# Reshaping a nanobody against a RecA/RadA family phage recombinase

The target was a RecA/RadA family phage recombinase from Eubacteriales: MATYLGTTINESPTINLEAGEDIQEAQGKAVIISGGLAITATAGANAIGIIPLSEDEEIKKGSDVTVQVKDIGAWVAGAKIVIGDELTSDADGFAVKAAAGNFITAVALTAAAEAGTIIRVQLIKAGYKA

The starting binder was a nanobody (VHH): EVQLLESGGGEVQPGGSLRLSCAASGFTFSSHVMSWYRQAPGKQREWVSTIDTEGFTYYAESVKGRFTISRDNAKNTLYLQMSSLRAEDTAVYYCATGEGQKAPFLKRYVKYWGQGTLVTVKP

Predicted starting complex, target first:
């Protein structure tokens, strides 16, 4: 939080959590907190944030996982996304357009024509999609 | 028909610099997200850096601040400027891409690999 408000404008706020499972394909993946530990977000879940692309590809259970929780992040798309879409996680922790009843984790600032595209998103805590 | 050809590898002293190139053909280079990977002897291939189609760059923590990825879309060429090289940077370096704008820092989205160029940082 402090670095967000200071002169270090190139750093986005992150937190560290303990991994509650082995996390594969961790870069650009959303996570939830379960039992005090970070695990891959499930479909439509209330994700706490996104693992930055600079992190290791695989994060072992019990090790630290860095999670970006605020500002503009990079999220791997799980499907086609249009700029302005309200976004949630799919079953792999990747961004999809939120359906009714999903938690909204972010809004798309760039588009994805297909799954696997890196998109830039504004992380938000908007609650459930109506 | 997609081809990726790395060059620029060689031997260098610790603290030295090298610039790697990857010449690309057989696809619309400017529409592809491009990555560098490396594989040290006896280890698995690991992600190093990615540059997307809008020019945003991403780096593994181990190389951040020392390596710079760039691209020249007019020449269909991907670059990796390496500086402050260390013994642990010794590896064969590969350029990689997927189909279209898919993100090749994830294994499931890499479809094409170059043949690699060897970088040796003397102990």
């Amino acid at each position: 939080m402090a670095t967000y408000l200071g002169t270090t404008i190139n750093e986005s706020p992150t937190i560290n959590l303990e991994a509650g499972e082995d996390i594969q394909e961790a870069q650009g993946k959303a996570v939830i907190i379960s039992g005090g530990l970070a695990i891959t977000a499930t479909a439509g879940a209330n994700a706490i944030g996104i693992i930055p692309l600079s992190e290791d590809e695989e994060i072992k259970k019990g090790s630290d996982v860095t999670v970006q929780v605020k500002d503009i992040g990079a999220w791997v798309a799980g499907a086609k996304i249009v700029i302005g879409d309200e976004l949630t996680s799919d079953a792999d922790g990747f961004a999809v357009k939120a359906a009714a009843g999903n938690f909204i984790t972010a809004v798309a600032l760039t588009a994805a024509a297909e799954a696997g595209t890196i998109i830039r998103v504004q992380l938000i805590k908007a609650g459930y999609k109506a | 028909e997609v081809q990726l050809l790395e060059s620029g590898g060689g031997e260098v002293q610790p603290g030295g610099s090298l610039r790697l190139s990857c010449a690309a053909s057989g696809f619309t280079f400017s529409s592809h997200v491009m990555s560098w990977y490396r594989q040290a002897p006896g280890k698995q291939r690991e992600w190093v850096s990615t540059i997307d189609t809008e020019g945003f760059t991403y780096y593994a923590e181990s190389v951040k601040g020392r390596f710079t990825i760039s691209r020249d879309n007019a020449k269909n060429t991907l670059y990796l400027q390496m500086s402050s090289l260390r013994a642990e940077d010794t590896a064969v370096y590969y350029c990689a891409t997927g189909e279209g704008q898919k993100a090749p820092f994830l294994k499931r989205y890499v479809k094409y690999w170059g043949q690699g160029t060897l970088v040796t940082v003397k102990p």

The target site combined strand residues, including Val76, Phe94, Gly116, Ile118 and Arg120, with loops carrying Glu25, Gln27, Leu53, Ser54 and Glu114. The nanobody initially gathered framework Trp47, CDR2 Tyr58 and CDR3 Phe105 around target Leu53, while other CDR3 residues reached toward target Glu25 and Glu114. Residues are numbered sequentially along each chain, without an antibody numbering scheme.

All structures and binding effects described here were predicted computationally, and none is an experimental result. Each round made a replacement in the current lead, the best design up to that point.

## Round 1: E54G

The CDR2 replacement E54G was predicted to be advantageous, and the variant became the current lead. Neither Glu54 nor the new glycine had a lasting contact with the target, so contacts did not explain the gain. Glycine allows backbone angles that other residues resist, which may have suited this loop.

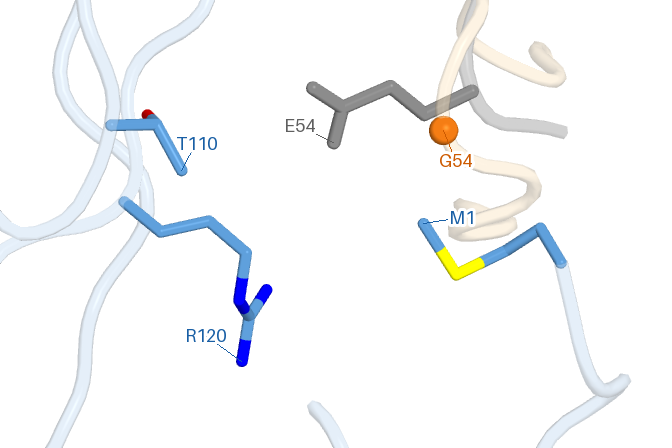
E54G near target Met1, Thr110 and Arg120, with the old side chain in gray, the new residue in orange and target residues in blue. Here and below, any dashes link polar atoms that lie close in one sampled model; a bond that most other predictions lack is treated as absent in the text.

## Round 2: Y58F

Predicted binding was greatly reduced by Y58F in CDR2, and the replacement was dropped. Tyr58 had rested against target Leu53 and Ile118, whereas the phenylalanine variant could not be placed reliably on the target. Only a hydroxyl had been removed, which suggested that it mattered, although no hydrogen bond from it to the target was evident.

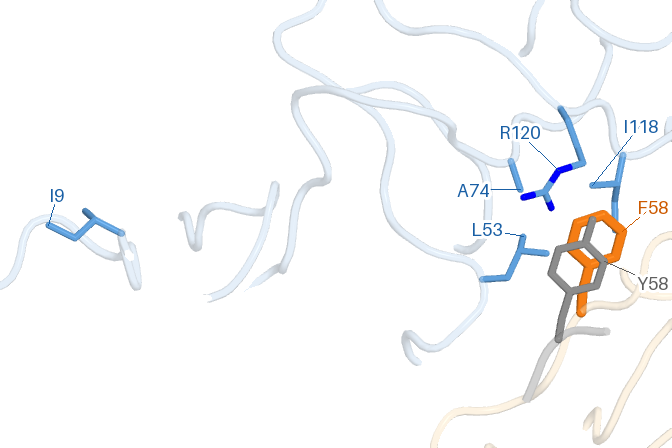
Y58F beside target Leu53, Ala74 and Ile118.

## Round 3: Y58L

Y58L, at the same position, was predicted to be severely damaging. The tyrosine's packing with target Leu53 and Ile118 gave way to an uncertain binding arrangement. Leucine is hydrophobic but shorter and not flat, so nonpolar character alone was probably insufficient. The current lead kept Tyr58.

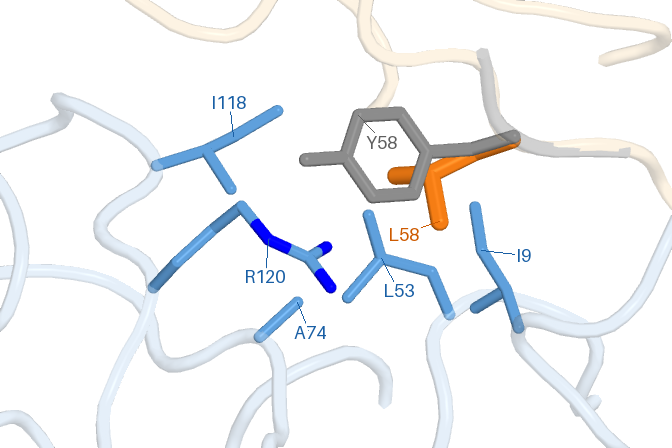
Y58L laid onto the earlier design's pose, near target Leu53, Ala74 and Ile118.

## Round 4: G100K

In CDR3, G100K sharply reduced predicted binding and was discarded. Gly100 had only grazed target Glu114. A lysine near that acid might seem attractive, but no dependable complex emerged to support a salt bridge. The loop may have needed glycine's flexibility or small size.

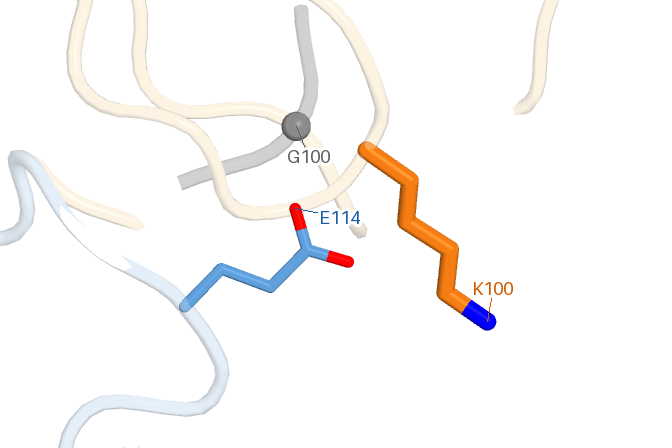
G100K next to target Glu114.

## Round 5: Y58I

The replacement Y58I was predicted to be highly damaging, so tyrosine stayed. Ile58 still met target Leu53 but no longer reached Ile118. Elsewhere, binder Phe56 came away from target Arg120, and binder Lys102 lost its salt bridge to Glu114 and its hydrogen bond to the Ala115 backbone. Together with the earlier replacements at position 58, this suggested that the whole tyrosine, ring and hydroxyl, helped to seat the nanobody.

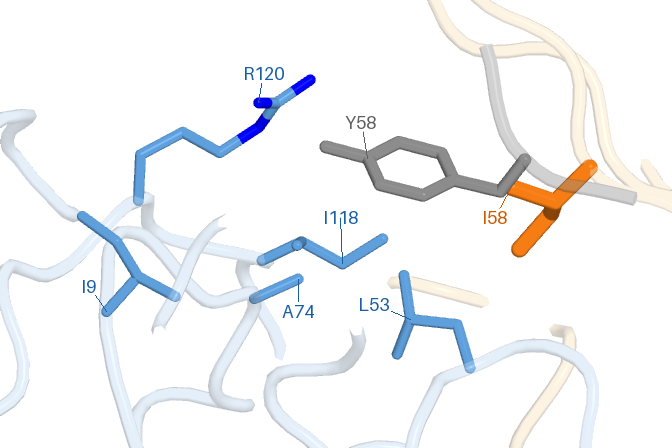
Y58I with target Leu53, Ile118 and Arg120.

## Round 6: K102N

With K102N in CDR3, predicted binding was greatly reduced, and the current lead stood. Lys102 had lain against target Glu114, paired with its charge and donated a hydrogen bond to the backbone of Ala115. The variant had no trustworthy placement. Asparagine can form hydrogen bonds, but it probably lacked the reach and positive charge suited to this loop.

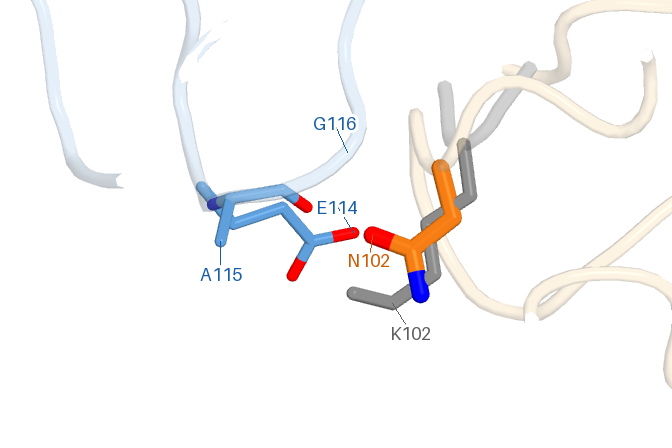
K102N beside target Glu114, Ala115 and Gly116.

## Round 7: L106V

L106V in CDR3 was predicted to be strongly damaging and was not kept. In the current lead, Leu106 touched target Glu25 and Val76, while the shorter valine reached only Glu25. Binder Lys102 also lost its polar links to target Glu114 and Ala115. Underfilling this spot may have unsettled the rest of the loop.

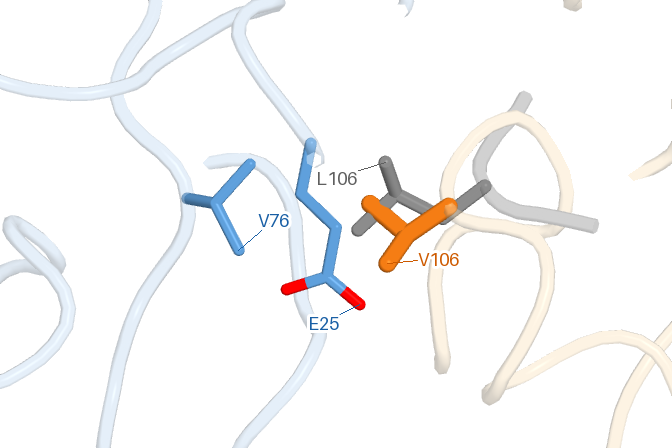
L106V with target Glu25 and Val76.

## Round 8: G54K

Predicted binding was reduced by G54K, so Gly54 remained. Like the glycine, lysine made no persistent contact with the target. Because glycine had fared better than both an acidic and a basic residue, small size or backbone freedom seemed a likelier explanation than charge.

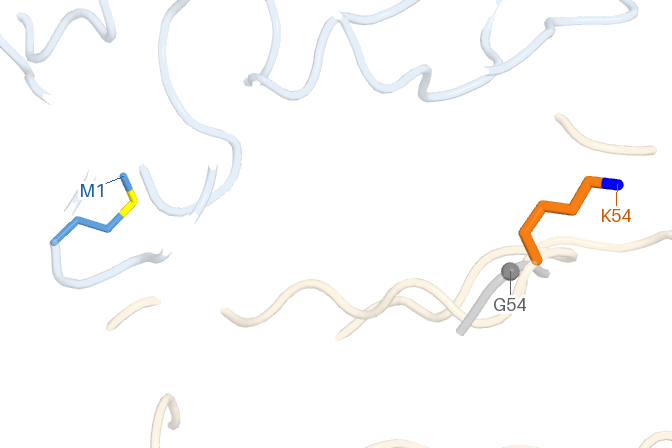
G54K near target Met1.

## Round 9: R108N

The CDR3 replacement R108N was predicted to be very damaging and was set aside. Arg108 had packed against target Glu25 and formed a salt bridge with it. With asparagine, the nanobody's position on the target became uncertain. A short, neutral amide cannot reproduce that charge pairing, which plausibly anchored this side of the interface.

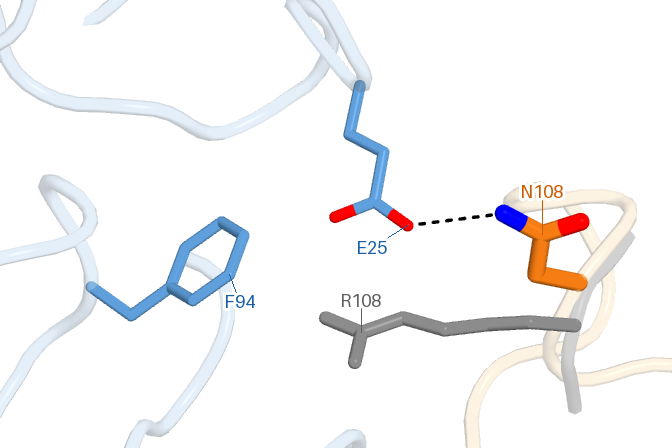
R108N near target Glu25 and Phe94.

## Round 10: L106T

L106T left predicted binding greatly reduced, and the current lead was retained. Leucine's contacts with target Glu25 and Val76 gave way to a complex that could not be modelled with confidence. Threonine branches close to the backbone, as valine does, and adds polarity, so it was probably a poor match for the nonpolar surface at Val76.

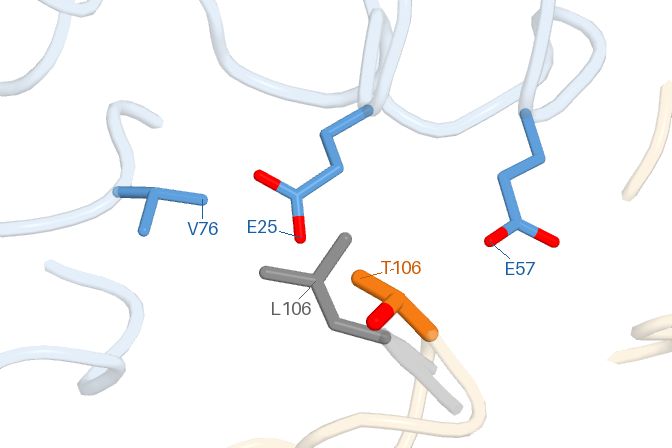
L106T among target Glu25, Glu57 and Val76.

## Round 11: K107N

K107N in CDR3 was predicted to be damaging and was not carried forward. Lys107 had formed a salt bridge with target Glu57, whereas asparagine found no stable partner. Losing that charge pair was the likely cause, although the penalty was smaller than for asparagine at binder position 102 or 108.

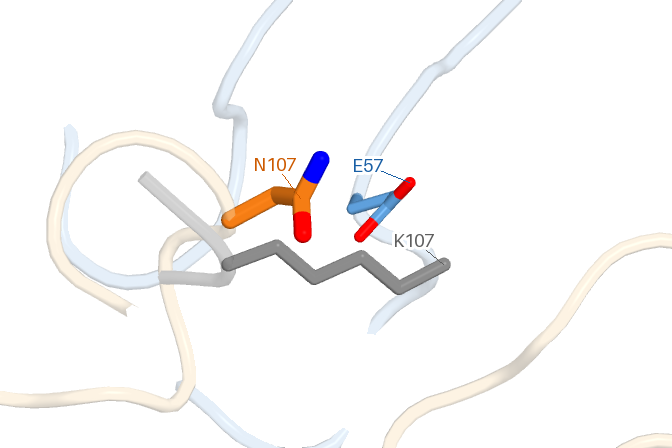
K107N beside target Glu57.

## Round 12: L106Y

Predicted binding was greatly improved by L106Y, which joined E54G in the current lead. Tyr106 kept leucine's contacts with target Glu25 and Val76, added packing against Gln27 and Phe94, and hydrogen-bonded to the backbone of Glu25 and Gln27. Next door, the backbone of binder Lys107 gained a hydrogen bond to target Glu57.

Tyrosine appeared to suit the mixed character of this spot, offering a ring to cover nonpolar surface and a hydroxyl at its tip to engage the target's main chain. Threonine also carries a hydroxyl, but presumably held it too close to the binder's own backbone.

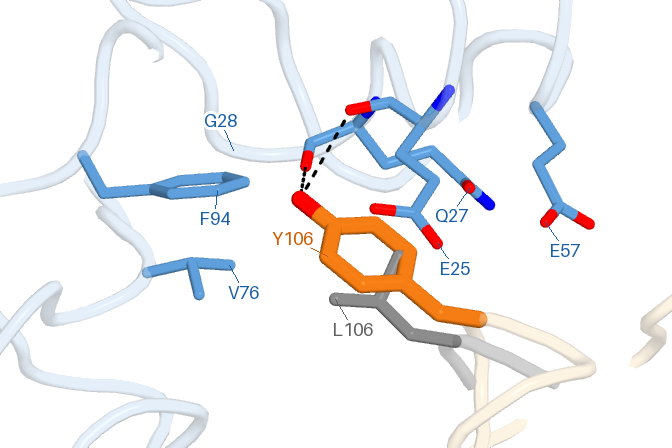
L106Y among target Glu25, Gln27, Glu57, Val76 and Phe94.

## Round 13: F56Q

In CDR2, F56Q was predicted to be severely damaging and was rejected. Phe56 had lain against target Arg120, but glutamine held no steady contact, and binder Glu61 lost a hydrogen bond to target Ser54. Aromatic rings pair well with arginine's flat, positively charged end, an interaction that a flexible amide probably could not replace.

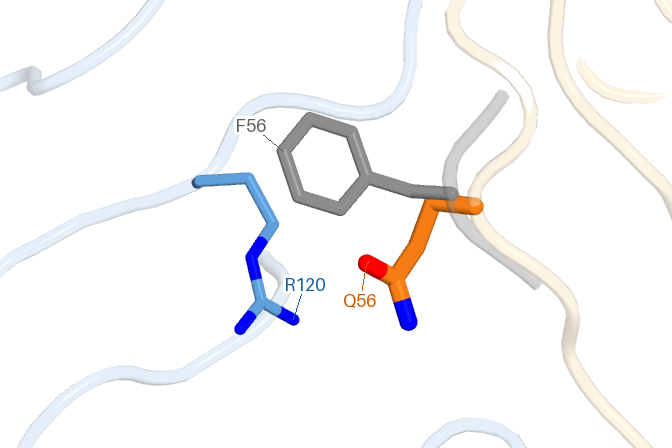
F56Q next to target Arg120.

## Round 14: F56T

F56T greatly reduced predicted binding, leaving Phe56 in the current lead. Threonine did not maintain the contact with target Arg120. The hydrogen bond from binder Glu61 to target Ser54 disappeared, as did the salt bridge from binder Lys102 to target Glu114. Both polar replacements thus pointed to a need for a broad, probably aromatic surface here.

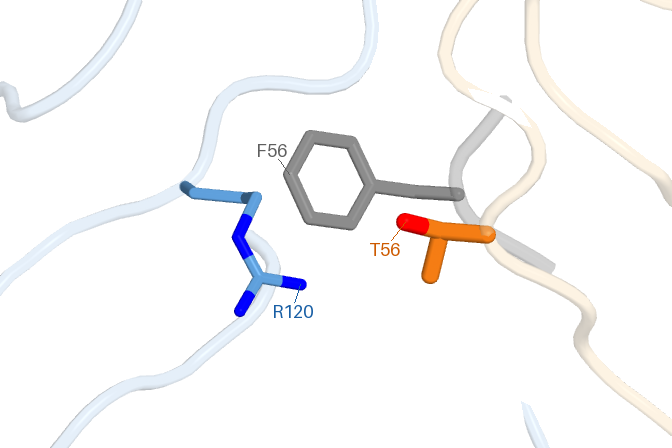
F56T next to target Arg120.

## Round 15: F105I

The CDR3 replacement F105I was predicted to be advantageous and entered the current lead alongside E54G and L106Y. Phe105 had contacted target Gln27, Leu53, Val76 and Ile118, of which isoleucine kept only Leu53 and Ile118. However, binder Tyr58 now reached target Ala74, and binder Tyr106 packed against target Glu57. Binder Glu61 also came close to target Glu55, a potentially repulsive pairing.

The smaller side chain may have let its neighbours settle more favorably. A residue could evidently lose contacts of its own while the design as a whole gained.

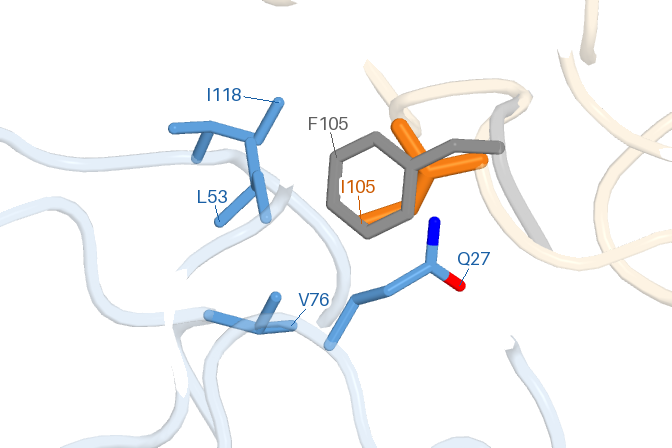
F105I among target Gln27, Leu53, Val76 and Ile118.

## Round 16: Y106A

Predicted binding was sharply reduced with Y106A, so tyrosine was retained. Tyr106 had hydrogen-bonded to the backbone of target Glu25 and Gln27 and packed against those residues, Glu57 and Phe94. Alanine preserved only the packing with Glu25, and new packing between binder Lys102 and target Glu114 did not compensate. As with valine and threonine, insufficient reach was the likely problem.

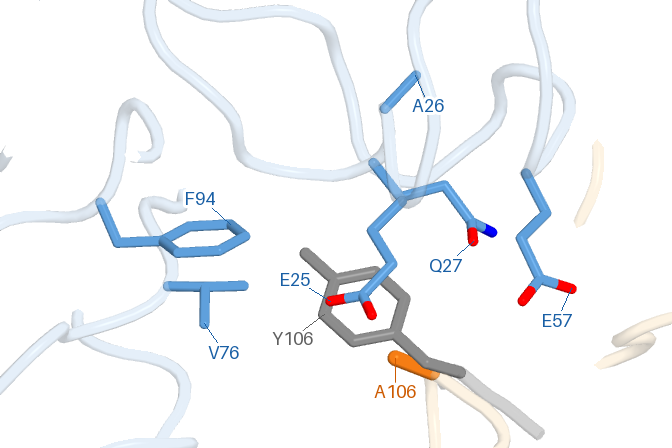
Y106A among target Glu25, Gln27, Glu57 and Phe94.

## Round 17: Y59F

Y59F in CDR2 was predicted to be tolerated, with no clear gain, and the current lead kept Tyr59. Either ring only brushed target Ser54. This hydroxyl appeared dispensable, in contrast to that of neighbouring Tyr58, which sat within the interface.

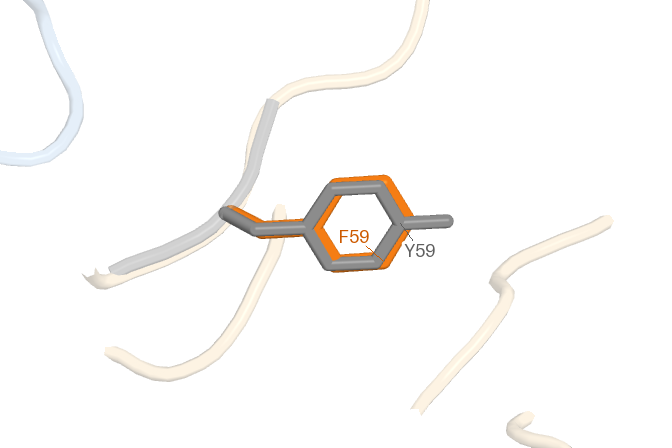
Y59F, with no target residue close enough to be drawn.

## Round 18: I105L

After I105L, predicted binding was essentially unchanged, and Ile105 stayed. Leucine kept the contact with target Leu53 but exchanged Ile118 for Gln27, while binder Glu61 no longer sat close to target Glu55. These differences may have balanced out, suggesting that either aliphatic shape could fit.

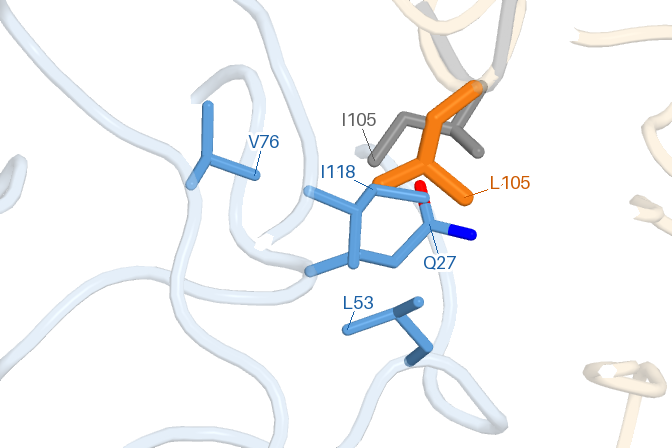
I105L among target Gln27, Leu53, Val76 and Ile118.

## The final design

The best design overall carried E54G, F105I and L106Y: EVQLLESGGGEVQPGGSLRLSCAASGFTFSSHVMSWYRQAPGKQREWVSTIDTGGFTYYAESVKGRFTISRDNAKNTLYLQMSSLRAEDTAVYYCATGEGQKAPIYKRYVKYWGQGTLVTVKP

Its predicted binding was greatly improved over the starting nanobody, and its interface was modelled with confidence. L106Y had given the largest single step.

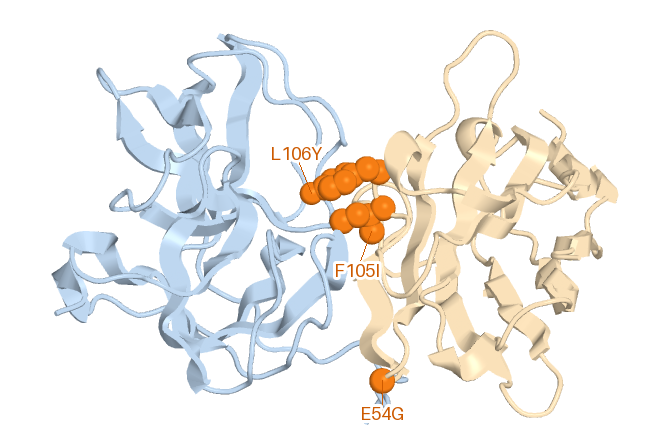
The whole final complex, with the target in pale blue, the binder in pale orange and the changed residues from E54G, F105I and L106Y as orange spheres.

## What this target wants from a binder

The predictions favored a hydrophobic center, with binder Trp47, Tyr58 and Ile105 against target Leu53, and binder Tyr58, Ala103 and Ile105 against target Ile118. At position 58, tyrosine far outperformed phenylalanine, leucine and isoleucine, whereas position 105 did best with a medium aliphatic side chain. Around this center, they favored Phe56 against target Arg120 and Tyr106 reaching target Phe94 and the backbone of Glu25 and Gln27. Main-chain hydrogen bonds from binder Glu61 to target Ser54 and from binder Ala103 to target Gly116 were present in both the starting and final designs.

The target's acidic loops were best matched by long, positive side chains: binder Lys107 at Glu57, Arg108 at Glu25, and Lys102 near Glu114, although in the final design Lys102 retained only its hydrogen bond to the Ala115 backbone. Added positive charge was no general remedy, since glycine was preferred to lysine at binder positions 54 and 100. The predictions argued against trading those CDR3 charges for asparagine, putting a polar nonaromatic residue at position 56, altering Tyr58 or shortening the side chain at position 106.